Biochemist: The target is a bacterial DUF2442 domain-containing protein: MVAWKVESLRPLPGYRLEVTFADGLRGIVDLSDVPHVGVFASWADPAYFERVTVNPVTKTACWPNGEDVAPDAMYDEVKQRQASAA

The starting minibinder is: PDRVRVEAFIAPVGEDYVAARVVLIIEVGGERREIQYSNYILMRGVPSPAEVRERILRRIFELHPELKEAYEAVRRQ

The predicted pose of the binder on its target:
């Protein structure tokens, strides 16, 4: 089983995502520090950010213009937060 | 004949992040399949293009292990 596969997503205010992974890990990924330039320029519109889905090929968060976020980085962020909160 | 081709594009996003797009093109039995693995990597630091390609290919092969043998056979040429 590949643990970092994204099972489901929920966009949250403030450029955050609630992500549930294939191994059941669930938590918040904060993308508010990503500059809205280059391939991420469309994120300047918050309604665009809310159009995130799970890409069925890459098994990670993706947006209509082809933006994806590295799923292993998201998994590590959530895992680190939960280890710190224990 | 079977053939595997990988194309990668890498671009900076601000000073601290990179974005990458990798296209894996597979020809099996004369039929061509194109798997676009777009992975705009949001990481501190700027890994080299070779490092980005290897990380993305590792993810593709974890999701699609059946493609790994074809890729490795082509690489051994």
């Amino acid at each position: 089983m590949v643990a970092w596969k994204v099972e489901s997503l929920r966009p949250l205010p403030g450029y955050r995502l609630e992500v549930t992974f294939a191994d059941g890990l669930r938590g918040i990924v904060d993308l508010s520090d990503v500059p809205h330039v280059g391939v991420f320029a469309s994120w300047a519109d918050p309604a665009y950010f809310e159009r995130v889905t799970v890409n069925p090929v890459t098994k990670t968060a993706c947006w209509p213009n082809g933006e994806d976020v590295a799923p292993d980085a998201m998994y590590d962020e959530v895992k680190q937060r939960q280890a710190s909160a224990a | 004949p079977d053939r595997v081709r990988v194309e990668a594009f890498i671009a900076p996003v601000g000073e601290d992040y990179v974005a990458a797009r990798v296209v894996l093109i597979i020809e099996v039995g004369g039929e061509r399949r194109e798997i676009q693995y777009s992975n705009y990597i949001l990481m501190r630091g700027v890994p080299s293009p070779a490092e980005v390609r290897e990380r993305i290919l590792r993810r593709i092969f974890e999701l699609h292990p059946e493609l790994k043998e074809a890729y490795e056979a082509v690489r051994r040429q």

Structural biologist: All structures and binding outcomes here are computed predictions, with no experimental measurement behind them.

Biochemist: The starting design is our template. What happens with binder edits A19G and L42R? A19 grazes target V39, while L42 rests against target V34 and F40.

Structural biologist: The candidate ranks lower, with no reliable bound pose. Arginine may fit poorly in that hydrophobic patch, or glycine may loosen its strand.

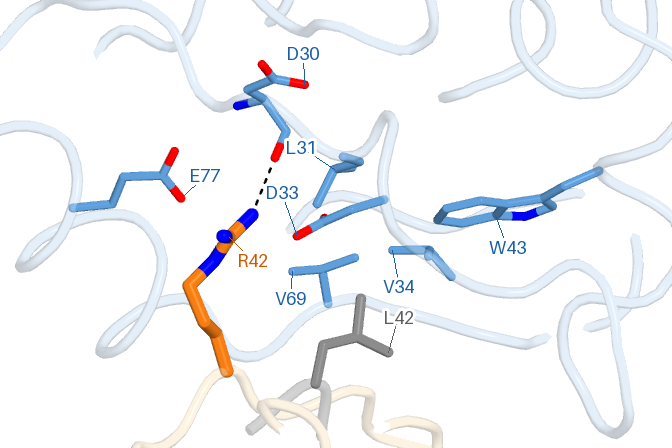
Binder edit L42R, with the old side chain gray, the new one orange, and target residues including V34, W43 and V69 blue. Each close-up shows one of several predicted models, with close polar atoms joined by dashes; the discussion ignores those that don't recur across predictions.

Biochemist: What about L42Y with S38Y? The loop serine lightly touches target T58, G66 and D68.

Structural biologist: These edits are predicted to weaken binding, and the binder's placement becomes uncertain. Either large ring could crowd the interface.

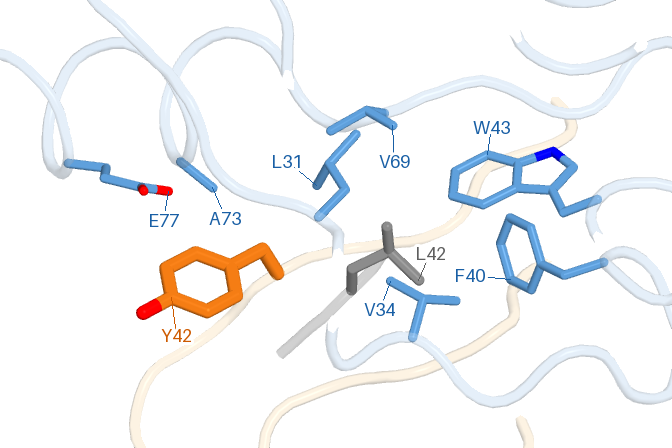
Binder edit L42Y beside target V34, F40 and W43.

Biochemist: In the binder's first helix, R59 contacts target W4 and forms a salt bridge with target D72. Binder L63 meets target W4, K5, T58 and K59. How do R59L and L63A fare?

Structural biologist: They are predicted to be tolerated, without improvement, so the template stays. Leucine contacts target W4 and P71, and alanine meets target V57. Binder E62 loses its hydrogen bond to target W4 but gains contact with target V2. The salt bridge from position 59 seems dispensable.

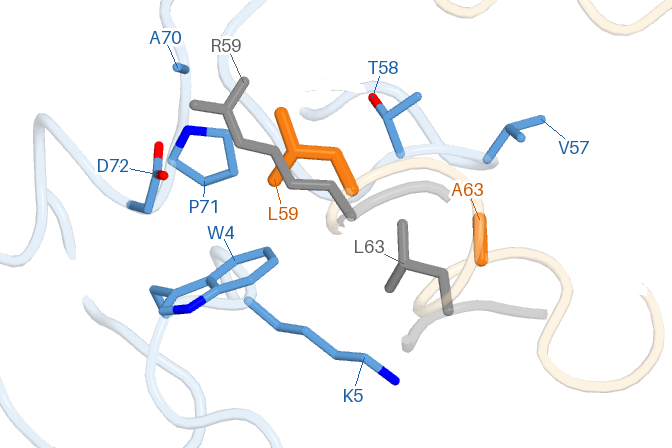
Binder edits R59L and L63A near target W4, V57, P71 and D72.

Biochemist: Binder G14 sits in a loop, brushing target P35 and V37. What does G14E do?

Structural biologist: It is predicted to be damaging, and no convincing complex emerges. The loop may need glycine's small size or its unusual backbone angles.

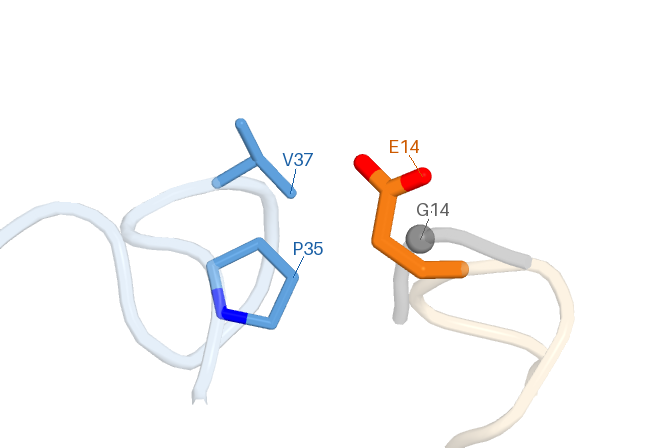
Binder edit G14E beside target P35 and V37.

Biochemist: And G14K with Y40G? Y40, on the binder's fourth strand, lies against target V39 and makes a backbone hydrogen bond with target D68.

Structural biologist: This candidate ranks lower and has no dependable pose. Losing the loop glycine could be responsible, but Y40G also removes a packing side chain and may destabilize the strand.

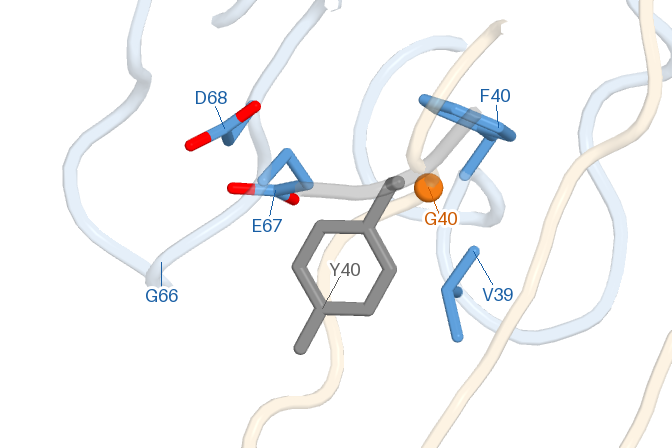
Binder edit Y40G near target V39, E67 and D68.

Biochemist: Suppose we combine Y17M, Y40L and R59K. Y17, on the binder's second strand, touches target D33 and P35 and hydrogen-bonds to that aspartate.

Structural biologist: The ranking is about level, so the template stands. Methionine contacts target D33, V34 and P35. Leucine keeps the tyrosine's contacts and adds a backbone bond to target G66, while lysine retains the salt bridge. Binder Y37 gains target P71, but binder L42 loses target V34. Preserved strand pairing may explain the tolerance.

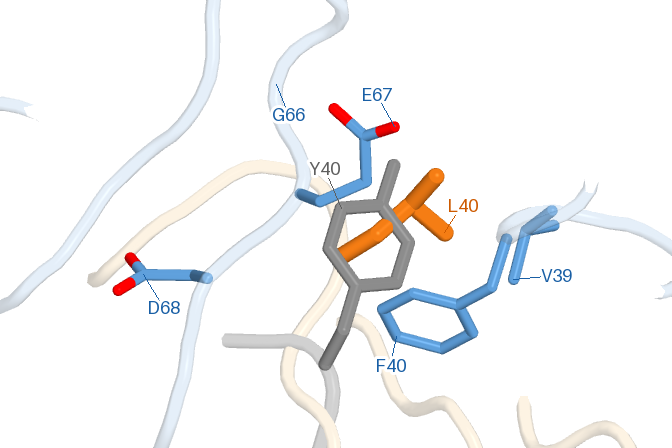
Binder edit Y40L near target V39, G66 and D68.

Biochemist: What about G14I, Y17H and N39I? N39 is a binder loop residue that just reaches target D68.

Structural biologist: Together they are predicted to weaken binding, leaving no trustworthy contacts to inspect. That fits a need for G14, though the other edits could contribute.

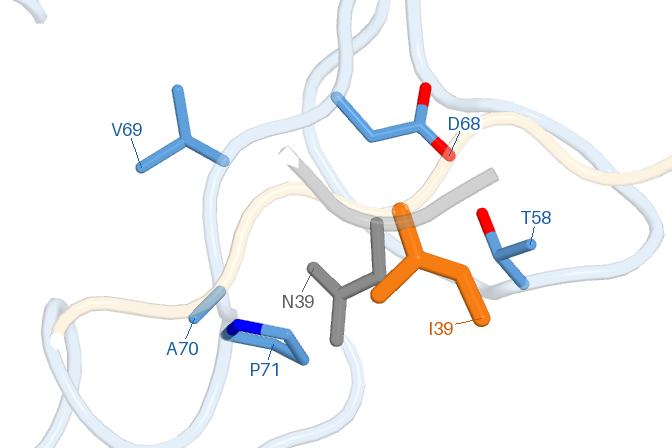
Binder edit N39I, overlaid on the template's pose, near target T58, D68 and A70.

Biochemist: How about Y17W and L63I, changing the ring beside target P35 and the leucine beside target W4?

Structural biologist: The candidate ranks lower, and its docking is unresolved. Tryptophan may be too bulky there, or isoleucine, which branches close to the backbone, may suit the helix less well.

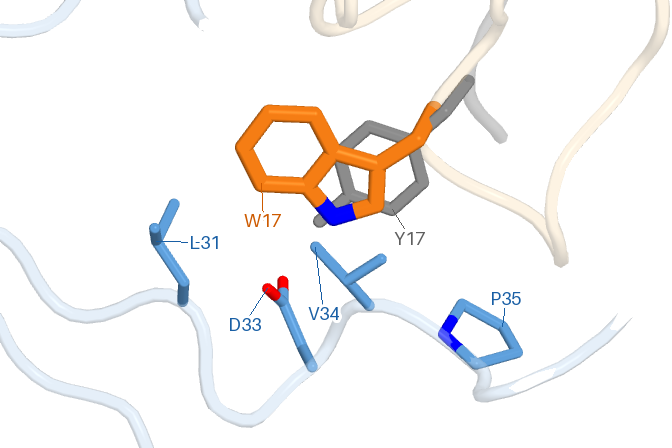
Binder edit Y17W beside target D33, V34 and P35.

Biochemist: Y37, on the binder's third strand, leans on target T58. What comes of G14F, Y37N and L63V?

Structural biologist: The combination is predicted to be damaging, with no clear binding arrangement. It replaces the loop glycine and shrinks two packing residues, so the cause cannot be assigned.

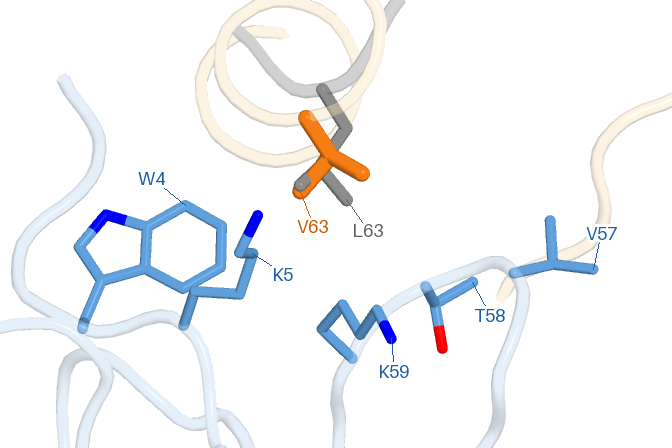
Binder edit L63V near target W4, K5 and T58.

Biochemist: And L42F, R59M and L63F? The old side chains face target F40, D72 and W4, respectively.

Structural biologist: That candidate ranks lower, without a credible pose. Added hydrophobic bulk is no guarantee of fit, and either rigid ring might clash where leucine sits comfortably.

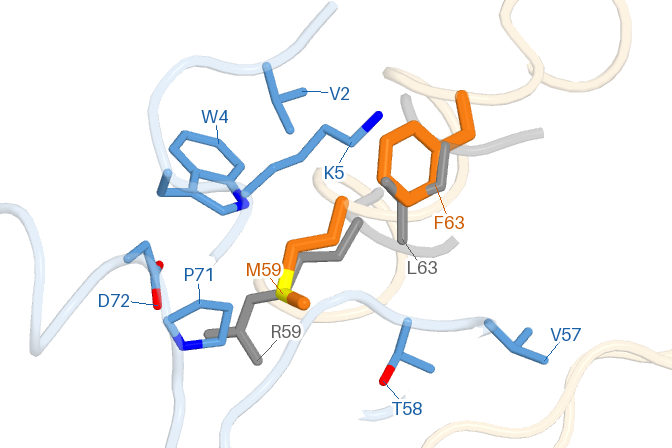
Binder edits L63F and R59M around target W4, T58 and D72.

Biochemist: What if two of those positions take L42M and R59I instead?

Structural biologist: Predicted binding is about the same, and the template is unchanged. Methionine makes no persistent target contact, while isoleucine meets target W4 and P71. A flexible chain at 42 may be easier to accommodate than a ring or a charge.

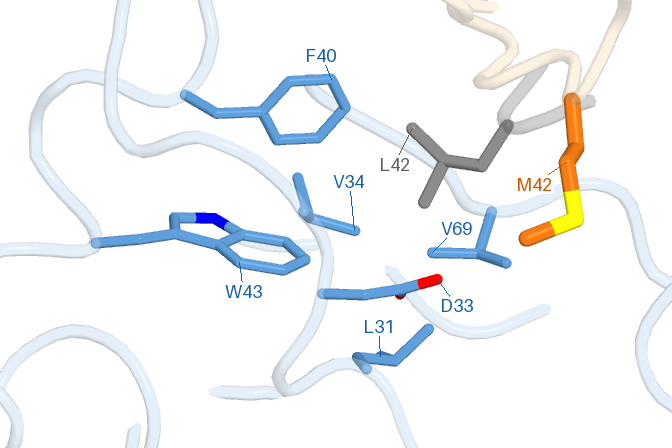
Binder edit L42M near target V34, F40 and V69.

Biochemist: I41, on the binder's fourth strand, contacts target A70. How does I41Q do alongside Y37E and R59K?

Structural biologist: The candidate ranks higher and becomes the template. Glutamine spreads across target D68, V69 and A70. Lysine contacts target W4, P71 and D72, keeping the salt bridge, while glutamate only skims target T58, D68 and P71. The broader contact at 41 may help, but no edit is isolated.

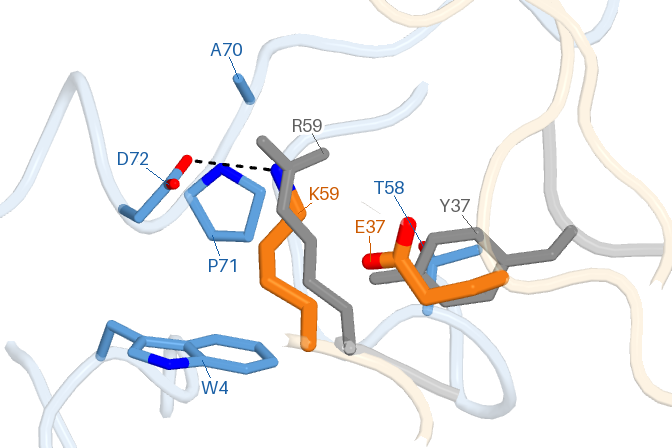
Binder edits R59K and Y37E near target W4, T58 and D72.

Biochemist: From there, what about E37F, Q41V and E62R? Binder E62, in the helix, touches target V2 and W4 and hydrogen-bonds to the latter.

Structural biologist: These are predicted to weaken binding, and the pose is too uncertain to interpret. Losing the glutamine's reach or the glutamate's hydrogen bond could outweigh anything the ring offers.

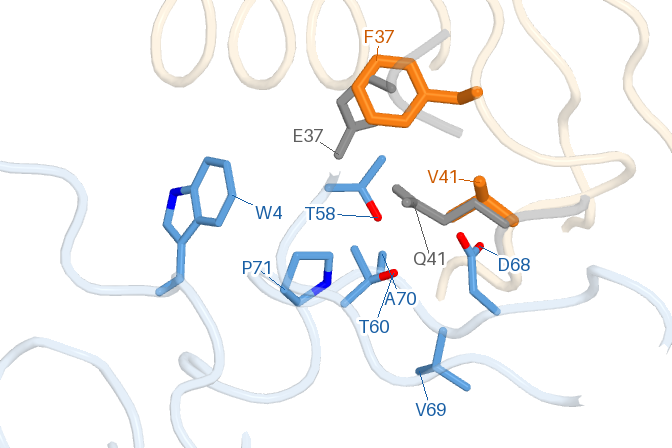
Binder edits Q41V and E37F near target T58, D68 and A70.

Biochemist: And E37W alone, replacing that loosely engaged glutamate?

Structural biologist: It is predicted to strengthen binding greatly, and this becomes the template. Tryptophan settles against target W4, V57 and T58, and binder S38 gains a hydrogen bond to target D68. The broad ring probably covers a largely nonpolar surface that glutamate leaves open.

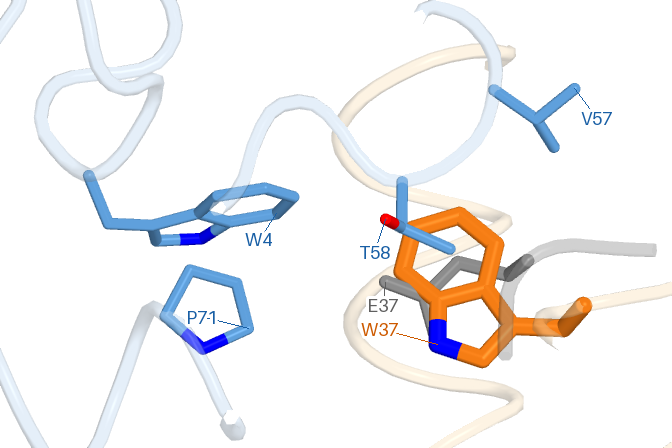
Binder edit E37W beside target W4, V57 and T58.

Biochemist: Binder N39 now rests against target G66. What does N39Q do?

Structural biologist: It ranks far lower. Glutamine holds no consistent target contact. Its extra methylene may misplace the amide or disturb the loop, although the lost contact alone hardly explains so large a drop.

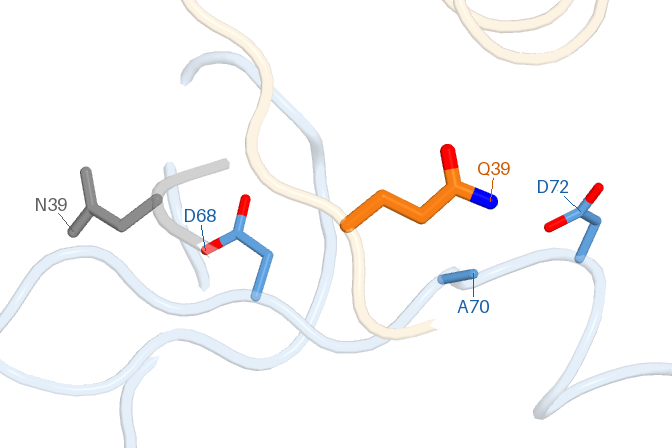
Binder edit N39Q, with the old binder overlaid on the new pose, near target D68, A70 and D72.

Biochemist: What about V28R and K59N? Binder V28, on the second strand, has no regular target contact, and binder K59 meets target W4, P71 and D72.

Structural biologist: The pair is predicted to be advantageous and joins the template. Arginine makes no lasting target contact, asparagine keeps only target W4, and binder E62 loses target V2. The contacts do not explain this gain, and neither edit can take sole credit.

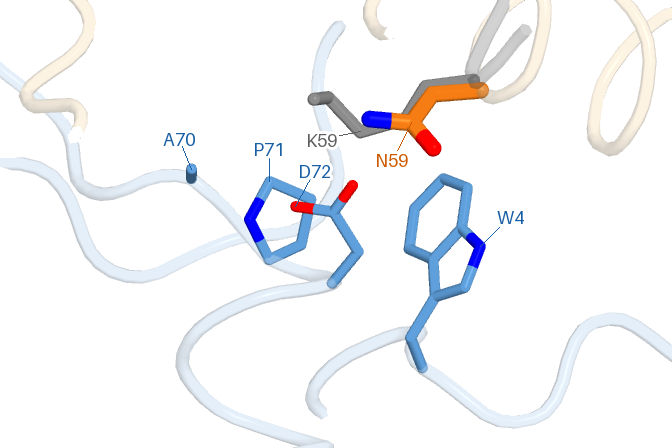
Binder edit K59N near target W4, P71 and D72.

Biochemist: Binder R55, in the first helix, forms a salt bridge with target D72. How does R55N fare?

Structural biologist: It is predicted to weaken binding, so R55 stays. Asparagine loses touch with the target. Binder R58 takes up a salt bridge to target D72, but apparently cannot fully substitute.

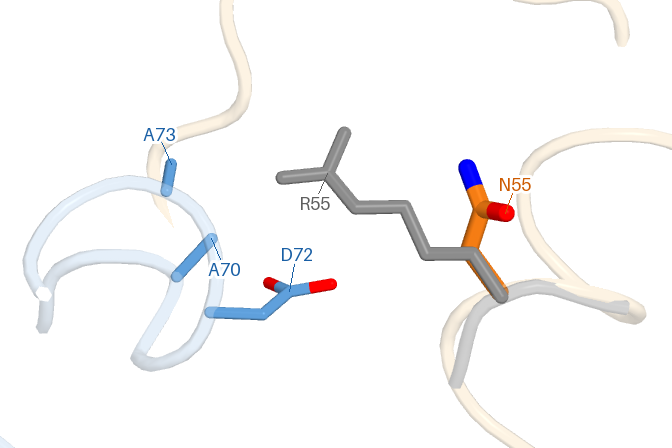
Binder edit R55N near target A70, D72 and A73.

Biochemist: Which design ranks highest overall?

Structural biologist: The template carrying V28R, Y37W, I41Q and R59N relative to the start. It ranks far higher than the starting design, with a confidently predicted interface: PDRVRVEAFIAPVGEDYVAARVVLIIERGGERREIQWSNYQLMRGVPSPAEVRERILRNIFELHPELKEAYEAVRRQ

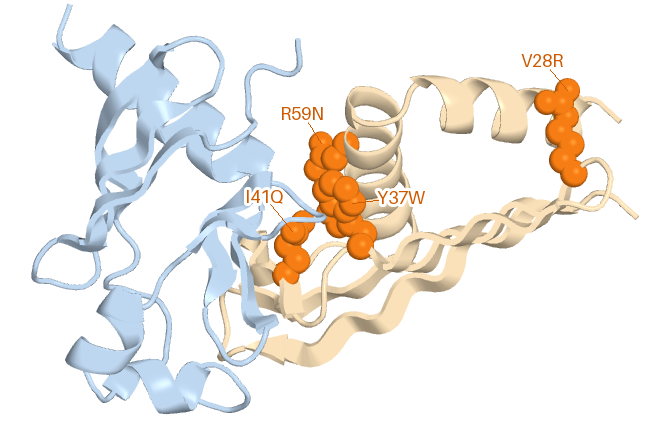
The final complex, with the target pale blue, the binder pale orange and side chains differing from the start as orange spheres.

Biochemist: So what does this target want from a binder?

Structural biologist: The predictions favor a strand whose backbone pairs with target D68 and A70 through binder positions 40 and 42. Tyrosine or leucine suits 40, glutamine at 41 hydrogen-bonds to target D68, and leucine at 42 covers target V34, F40 and V69. The clearest gain comes from tryptophan at 37, against target W4, V57 and T58.

Binder N59, E62 and L63 surround target W4, with position 59 accepting varied chemistry. Binder V13 and Y17 supply nonpolar surface against target P35. Binder arginines 44 and 55 pair with target D33 and D72, respectively.

The predictions argue against replacing binder G14, lengthening N39 or shortening R55 to asparagine. Rings or a positive charge at 42 also look unfavorable, though that evidence comes only from combined edits.